Researcher: The target is a LysR substrate-binding domain-containing protein from Rhodospirillales: MDGLTKGNSDLAVSVFPDVDASIQRIELLRETYSVAMRKAHPAAADFTLARWLAFPHILVSGRGETQTPLDRSLAQRGLHRRVGMVLPSFLMVPPLLLASDMIAMLPSRCLPSNTADDFAVFAPPIPAEGFPLHLAWHNRRRGDAGVQHVATMIRDLLKPE

The starting design is a 91-residue minibinder: SDELILEISVMGMTFKIPVSEELIKEAKKAIFKNPKVVKLIKEDPEKAKILALVMLAREGVFSLYKKGKMSEEIFKFLDSLLSPQIKIMLN

Modelled complex:
């Protein structure tokens, strides 16, 4: 958002939770979340909310935040999780799950296609809101045919030539 | 030039790449040339969209390196984030 406003970038793909009239955007997809742990994890045999919370969690926080929307959602239900590790990105989560008894909630699309071989994967046991992933540009570029054309091509990446 | 700056923030990673019609066409060629990617488009189109964005980011990084606008050290670091992620999503 800030890079578009200041002119540091012409287009952005991101989650944009706050929308104002200065930003033009199109939805590319909606992210979903999964709970993941190593395949033989003690919680995987009979996965429940209680078992999910019984183990330390990997927290992903790109900005060093100490509380996530998930932690606020848990607190609203009178629940808490222990944080065993904080990482700046989801990239390192899969190998750390395999090496530990930590559990993570991460975007479902971060997991390998053949997750059943290495991971136990479940739907989140409480509602886990995500946001749509958008392609966005500043409204001052509305009449810029070049920006519009590139935006359309990015939207249509998976359409054959 | 005709190049625009695209910032891509997906899967907890953020990349800034130059983008043009030509770069996007090259990314599309790489996408549709790979039989595993074509299979993924059919089986999980939402995951394929994310993969396509990661592949576009990688194409942009490769373009900067080939043009001499990126050091080998920075290129190897960025590729170490992008290429393993593509493999993970395809397997």
């Amino acid at each position: 958002m800030d890079g578009l406003t200041k002119g540091n970038s012409d287009l952005a793909v991101s989650v944009f939770p706050d929308v104002d009239a200065s930003i033009q955007r199109i939805e590319l997809l909606r992210e979903t979340y999964s709970v993941a742990m190593r395949k033989a994890h003690p919680a995987a045999a009979d996965f429940t909310l209680a078992r999910w919370l019984a183990f330390p969690h990997i927290l992903v926080s790109g900005r060093g935040e100490t509380q996530t929307p998930l932690d606020r959602s848990l607190a609203q239900r009178g629940l808490h999780r222990r944080v065993g590790m904080v990482l700046p990105s989801f990239l390192m989560v899969p190998p750390l799950l395999l090496a530990s008894d930590m559990i993570a909630m991460l975007p479902s699309r971060c997991l390998p296609s053949n997750t059943a071989d290495d991971f136990a994967v479940f739907a989140p046991p409480i509602p886990a809101e995500g946001f749509p992933l958008h392609l966005a540009w500043h409204n001052r570029r509305r009449g810029d045919a070049g920006v519009q054309h590139v935006a359309t091509m990015i939207r249509d990446l998976l359409k054959p030539e | 030039s005709d190049e625009l700056i695209l910032e891509i923030s997906v899967m907890g990673m953020t990349f800034k790449i130059p983008v043009s019609e030509e770069l996007i066409k090259e990314a599309k060629k790489a996408i549709f040339k790979n039989p595993k990617v074509v299979k993924l488009i059919k089986e999980d189109p939402e995951k394929a969209k994310i993969l396509a964005l990661v592949m576009l980011a990688r194409e942009g990084v490769f373009s900067l390196y080939k043009k001499g606008k990126m050091s080998e050290e920075i290129f190897k670091f960025l590729d170490s984030l992008l290429s393993p992620q593509i493999k993970i999503m395809l397997n």

Where do they meet?

Modeller: The binder's first strand pairs with the target strand around Leu11 and Val13, while its first and third helices cover target Leu29, Arg109, Met153, Leu157 and Leu158. Every structure and effect on binding here comes from computation, not experiment. Each design is compared with the parent sequence, meaning the best so far.

Researcher: Would valine in place of the binder's Leu4 and leucine in place of Ile5 raise or lower predicted binding?

Modeller: Neither, most likely, so the parent sequence stays. In the first strand, Val4 still touches target Val147 and Val150. Position 5 pairs with target Asp10 and Leu11 through its backbone, which leucine preserves.

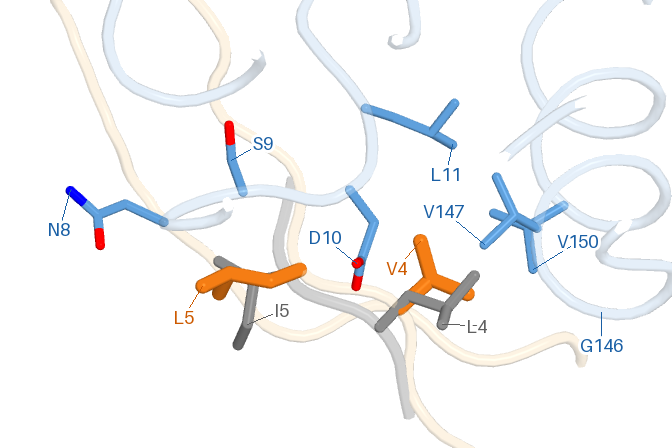
Val4 and Leu5 near target Asp10, Leu11, Val147 and Val150, with old side chains gray, new ones orange and target residues blue. In every panel, a dashed line is a polar contact in that particular model; the discussion ignores those that don't recur across predictions.

Researcher: With glutamine in place of Glu7 and phenylalanine in place of Ile88, how does the binder compare?

Modeller: It is predicted to bind comparably, and neither swap is kept. Gln7 retains the backbone bonds to target Leu11 and Val13. In the fourth helix, Ile88 only grazes target Cys110, whereas Phe88 also reaches Leu91, Pro94 and Pro112, without evident benefit.

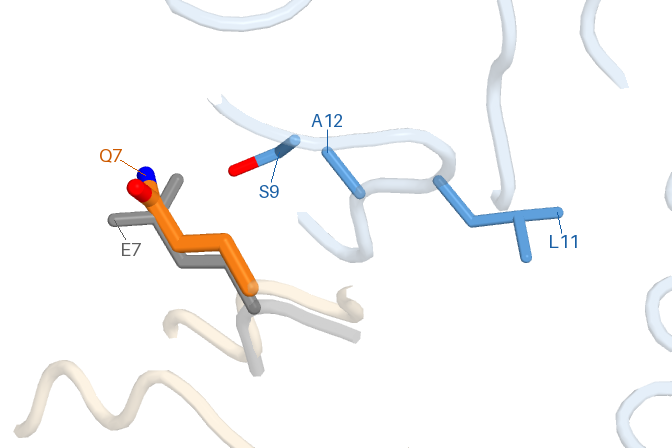
Glutamine in place of Glu7, near target Ser9, Leu11 and Ala12.

Researcher: What happens with aspartate in place of Leu6, tryptophan in place of Leu40 and glycine in place of Ala48?

Modeller: Predicted binding goes down and the binder sits differently, so all are dropped. Leu6, in the first strand, lies against target Leu11, Ala12 and Ile154; Asp6 holds no stable contact. A charge probably suits that greasy patch poorly, though the helix swaps, which add no contacts, could disturb the fold.

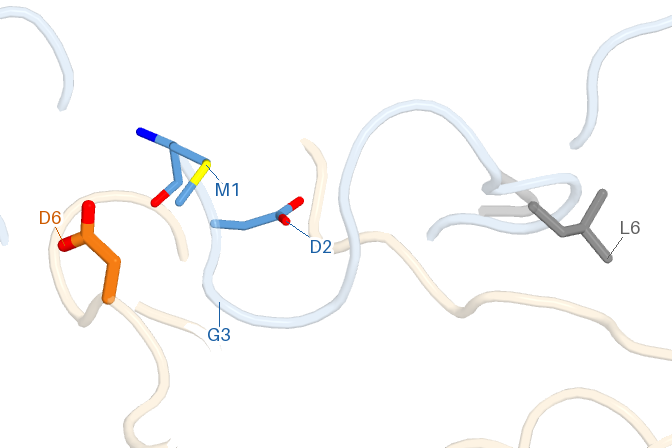
Aspartate in place of Leu6, with the old binder overlaid on the new pose, near target Met1, Asp2 and Gly3.

Researcher: Suppose we have arginine in place of Glu21 and serine in place of Leu56. Is this a poorer binder?

Modeller: Yes, far poorer by prediction, with no reliable placement on the target. In the parent sequence, which stays, Glu21 in the first helix touches target Met153, and Leu56 in the third touches Leu157. Reversing a charge or losing a hydrophobic side chain could each be responsible.

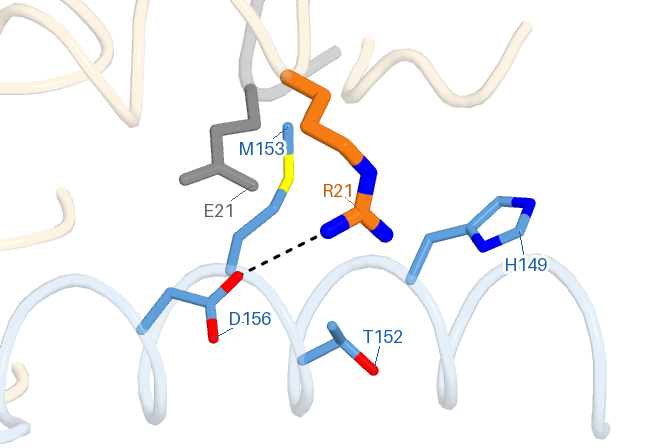
Arginine in place of Glu21, near target His149, Met153 and Asp156.

Researcher: How would isoleucine in place of Val10, leucine in place of Met11 and valine in place of Ala27 change the interaction?

Modeller: They are predicted to strengthen it, making this the parent sequence. Ile10 keeps the contact with target Leu133. In the following loop, Met11 touches target Cys110; its replacement adds target Leu91 and backbone bonds to Ser89 and Phe90. Val27 in the first helix newly reaches target Leu157. Either gain may help.

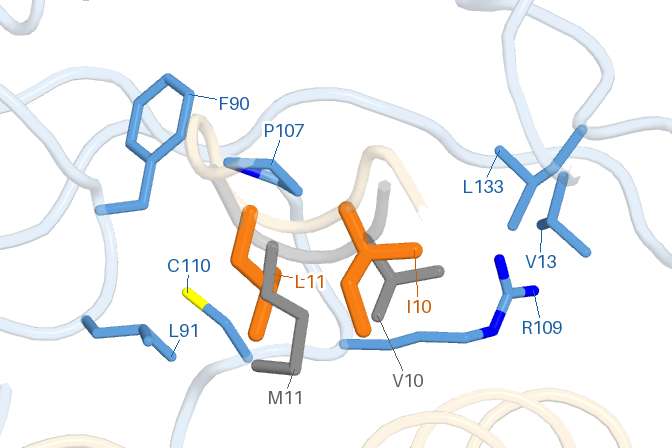
Leucine in place of Met11 and isoleucine in place of Val10, near target Phe90, Leu91, Cys110 and Leu133.

Researcher: Would valine in place of Ile10, glutamate in place of Lys28 and isoleucine in place of Ala48 raise or lower binding?

Modeller: Lower it sharply, most likely, with a changed pose, so none is kept. Lys28 in the first helix hydrogen-bonds to the backbone of target Asp156, Lys159 and Glu161. Glu28 cannot donate such bonds and touches Met153 instead. That is a plausible cause, though Ile48 also loses a faint contact with target Leu158. Val10 still meets target Leu133.

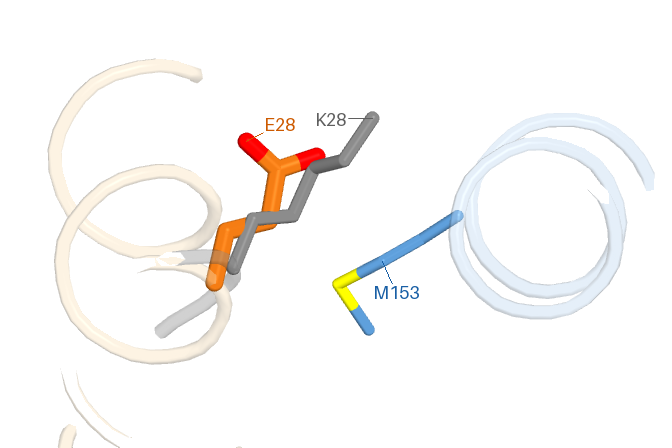
Glutamate in place of Lys28, with the old binder overlaid on the new pose, near target Met153.

Researcher: With threonine in place of Ser9 and tyrosine in place of Phe75, how does it compare?

Modeller: It is expected to bind better, and both swaps are kept. Thr9, like serine, pairs with target Val13 and touches Ser14. Position 75, in the fourth helix, has no lasting target contact either way. These contacts don't explain the gain, although threonine generally favors strands.

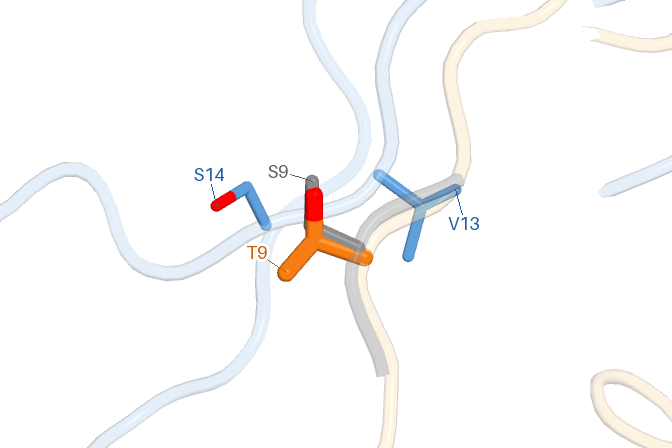
Threonine in place of Ser9, beside target Val13 and Ser14.

Researcher: What happens with valine in place of Ile8 and phenylalanine in place of Leu82?

Modeller: Binding likely goes down, so both are discarded. Val8 still touches target Val13 from the first strand, but with less bulk. Phe82 in the fourth helix loses leucine's marginal contact with target Leu91. Poorer packing is possible, but the contacts say little.

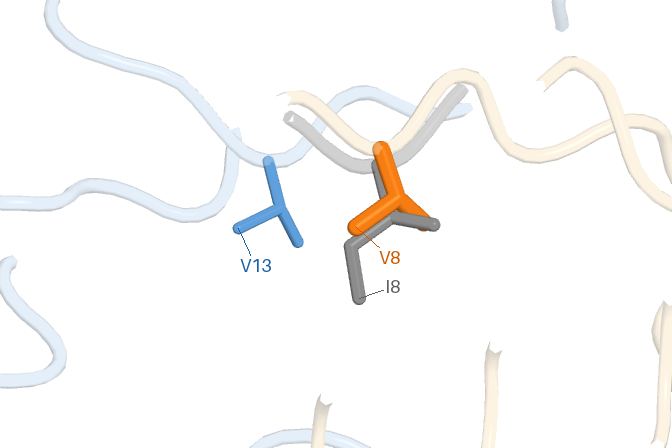
Valine in place of Ile8, beside target Val13.

Researcher: Suppose we have methionine in place of Phe77 and isoleucine in place of Leu81. Is it poorer?

Modeller: Yes, by prediction, and the parent sequence stays. Both sit in the fourth helix. Leu81 rests on target Leu91 and Met92, whereas Ile81 only brushes Leu91, and Met77 loses a light touch on Met92. Binder Leu11 and Met13 also leave target Leu91, suggesting this hydrophobic cluster loosens.

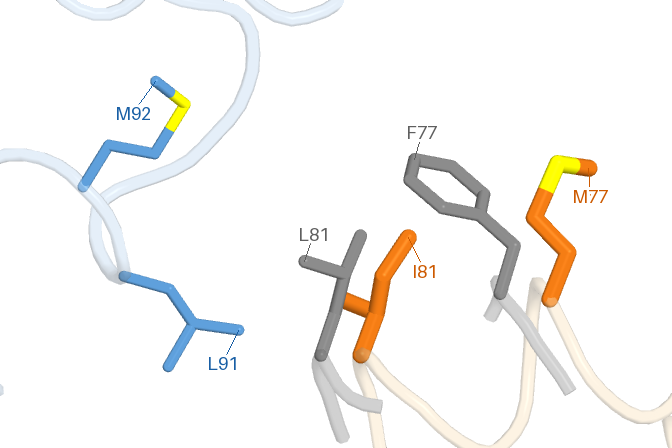
Isoleucine in place of Leu81 and methionine in place of Phe77, near target Leu91 and Met92.

Researcher: How would isoleucine in place of Leu4 and asparagine in place of Phe32 change the interaction?

Modeller: They likely wouldn't, and neither is kept. Ile4 retains leucine's contacts and adds target Leu11 and Gly146. Asn32 in the first helix gives up target Leu158, Lys159 and Pro160. Either the ring is dispensable or the swaps offset each other.

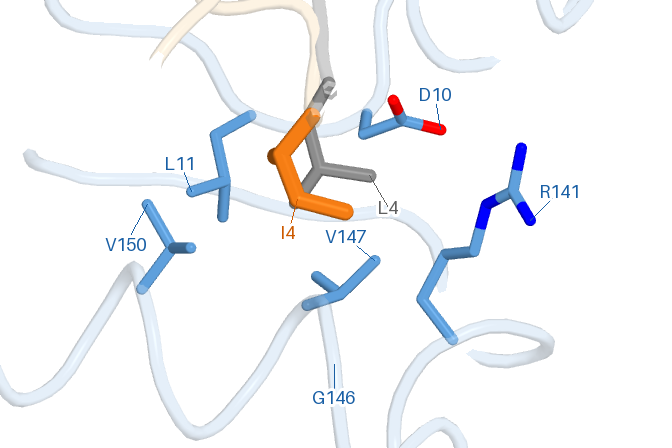
Isoleucine in place of Leu4, near target Leu11, Gly146, Val147 and Val150.

Researcher: Would tryptophan in place of Phe15 and isoleucine in place of Phe32 raise or lower binding?

Modeller: Lower it, most likely, so both are dropped. Trp15 in the second strand still touches target Leu91. Ile32 loses the same contacts as Asn32, so that loss alone is a doubtful explanation. Tryptophan's bulk or isoleucine's branching may matter.

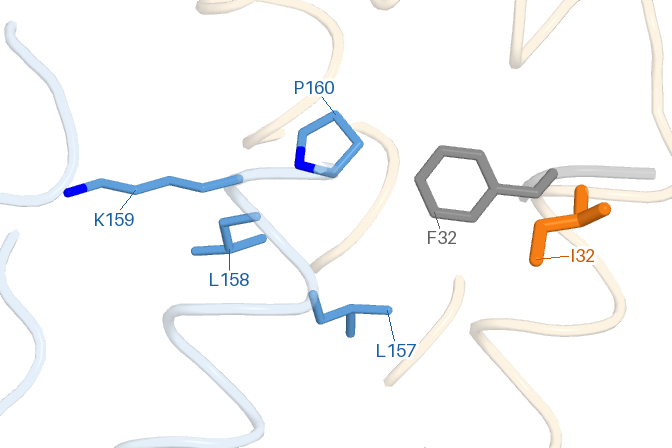
Isoleucine in place of Phe32, near target Leu158, Lys159 and Pro160.

Researcher: With glutamate in place of Leu4 and alanine in place of Gly12, how does it compare?

Modeller: It is predicted to bind far worse, with no dependable pose, and is set aside. Glutamate puts a charge where leucine, valine and isoleucine all meet target Val147 and Val150. Alanine might also strain the loop where Gly12 skims target Pro88, Ser89 and Phe90.

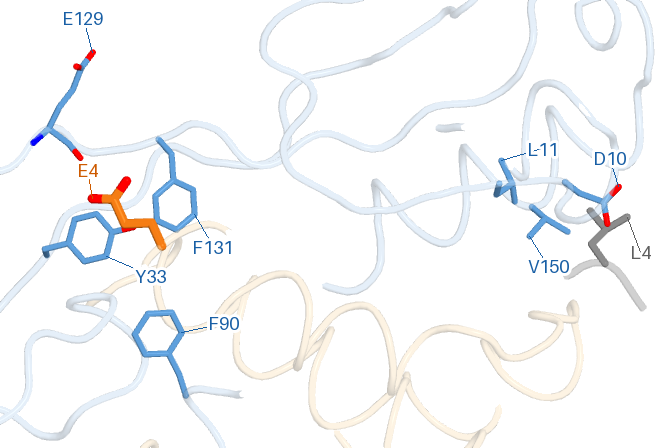
Glutamate in place of Leu4, overlaid on the earlier pose, near target Asp10, Leu11 and Val150.

Researcher: What happens with leucine in place of Phe15 and tyrosine in place of Ala52?

Modeller: Binding likely stays put, as does the parent sequence. Leu15 loses target Leu91, while Tyr52 in the third helix touches target Leu157 as alanine does. There seems to be room for a ring there.

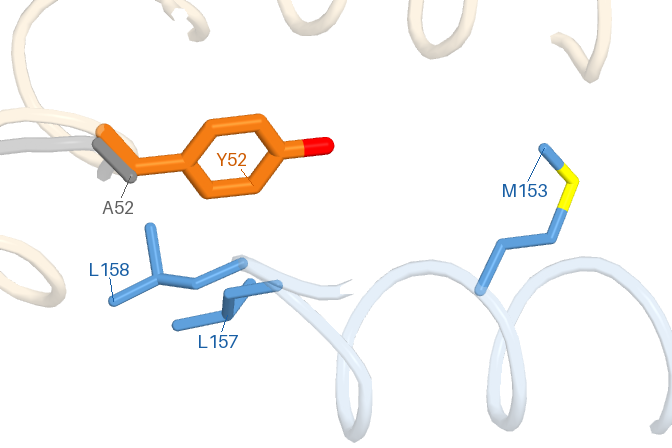
Tyrosine in place of Ala52, near target Met153, Leu157 and Leu158.

Researcher: Suppose we have phenylalanine in place of Leu53 and leucine in place of Ile88. Is it poorer?

Modeller: No, it is predicted to be better and becomes the parent sequence. From the third helix, Leu53 only grazes target Leu28, Leu133, Ile154 and Leu157; Phe53 packs against them, plausibly filling a hydrophobic hollow. Leu88 keeps target Pro94 and Pro112 and trades Leu111 for Phe119. Either swap could contribute.

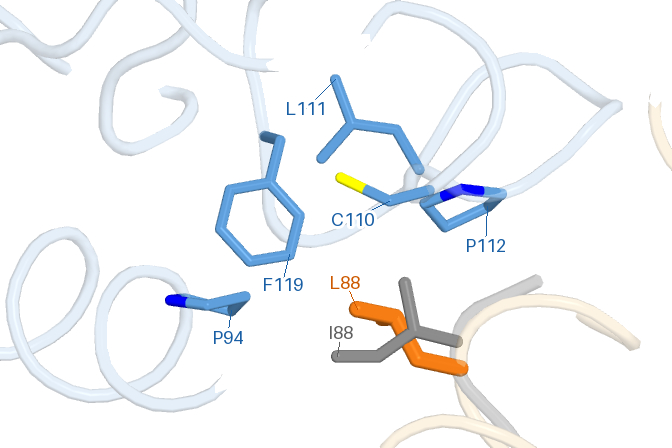
Leucine in place of Ile88, near target Pro94, Leu111, Pro112 and Phe119.

Researcher: How would methionine in place of Thr9 and phenylalanine in place of Gln85 change the interaction?

Modeller: They would likely weaken it, so neither is kept. Met9 preserves the strand pairing. In the fourth helix, Phe85 still touches target Leu91 but cannot make glutamine's hydrogen bond to the backbone of target Cys110, which may be the cost.

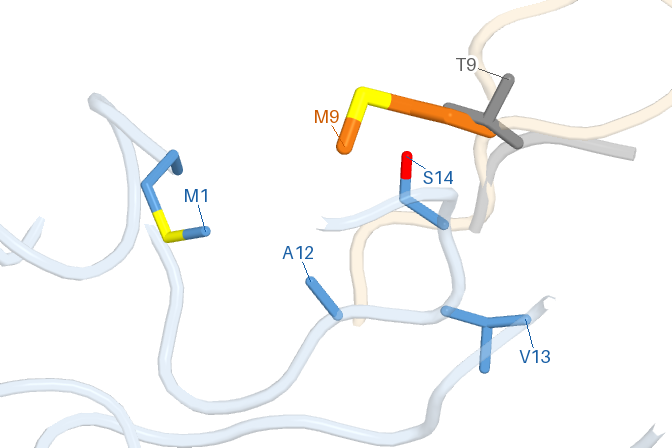
Methionine in place of Thr9, near target Ala12, Val13 and Ser14.

Researcher: Would valine in place of Phe32 and threonine in place of Glu46 raise or lower binding?

Modeller: Lower it greatly, by prediction, leaving no trustworthy pose, so both are dropped. Glu46 in the third helix lies against target Leu29 and Arg109, where its charge may help. Phe32 covers target Leu158 through Pro160, though the Asn32 design copes without that. Both new side chains branch near the backbone, which helices tend to disfavor.

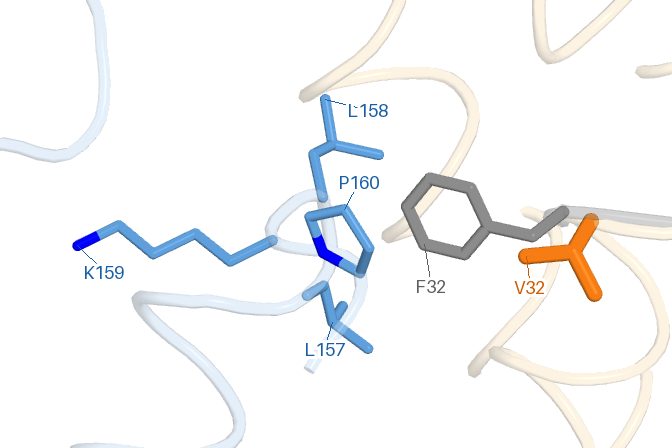
Valine in place of Phe32, overlaid on the earlier pose, near target Leu158, Lys159 and Pro160.

Researcher: Which design is best overall?

Modeller: The one carrying Thr9, Ile10, Leu11, Val27, Phe53, Tyr75 and Leu88, predicted to bind far better than the start, with a confidently modelled interface: SDELILEITILGMTFKIPVSEELIKEVKKAIFKNPKVVKLIKEDPEKAKILAFVMLAREGVFSLYKKGKMSEEIYKFLDSLLSPQIKLMLN

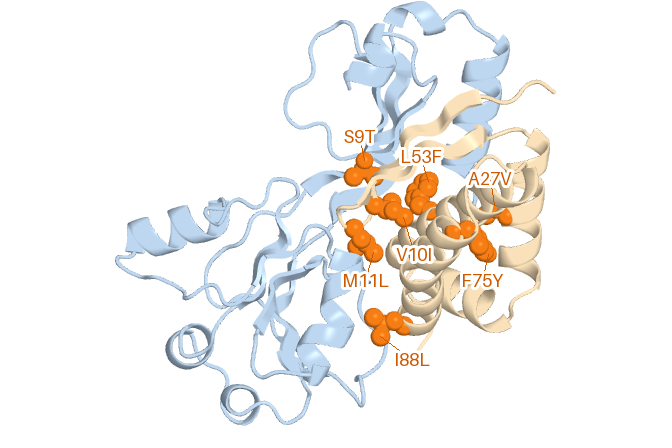
The final complex, with the target pale blue, the binder pale orange and side chains that differ from the start as orange spheres.

Researcher: What does this target want from a binder?

Modeller: The predictions favor a strand whose backbone at positions 5, 7 and 9 pairs with the target, with threonine at 9 and hydrophobic side chains at 4, 6 and 8. They favor leucine at binder positions 11 and 81 against target Leu91, phenylalanine at 53 among target Leu28, Leu133, Ile154 and Leu157, and leucine at 88 by target Pro94 and Phe119. Around these, binder Lys28 and Gln85 donate hydrogen bonds to the target backbone, and Glu46 sits by target Arg109.

The predictions disfavor designs with acidic residues at 4, 6 or 28, isoleucine or valine at 32, or arginine at 21 together with serine at 56. Since the swaps come in groups, each single-position preference remains an inference.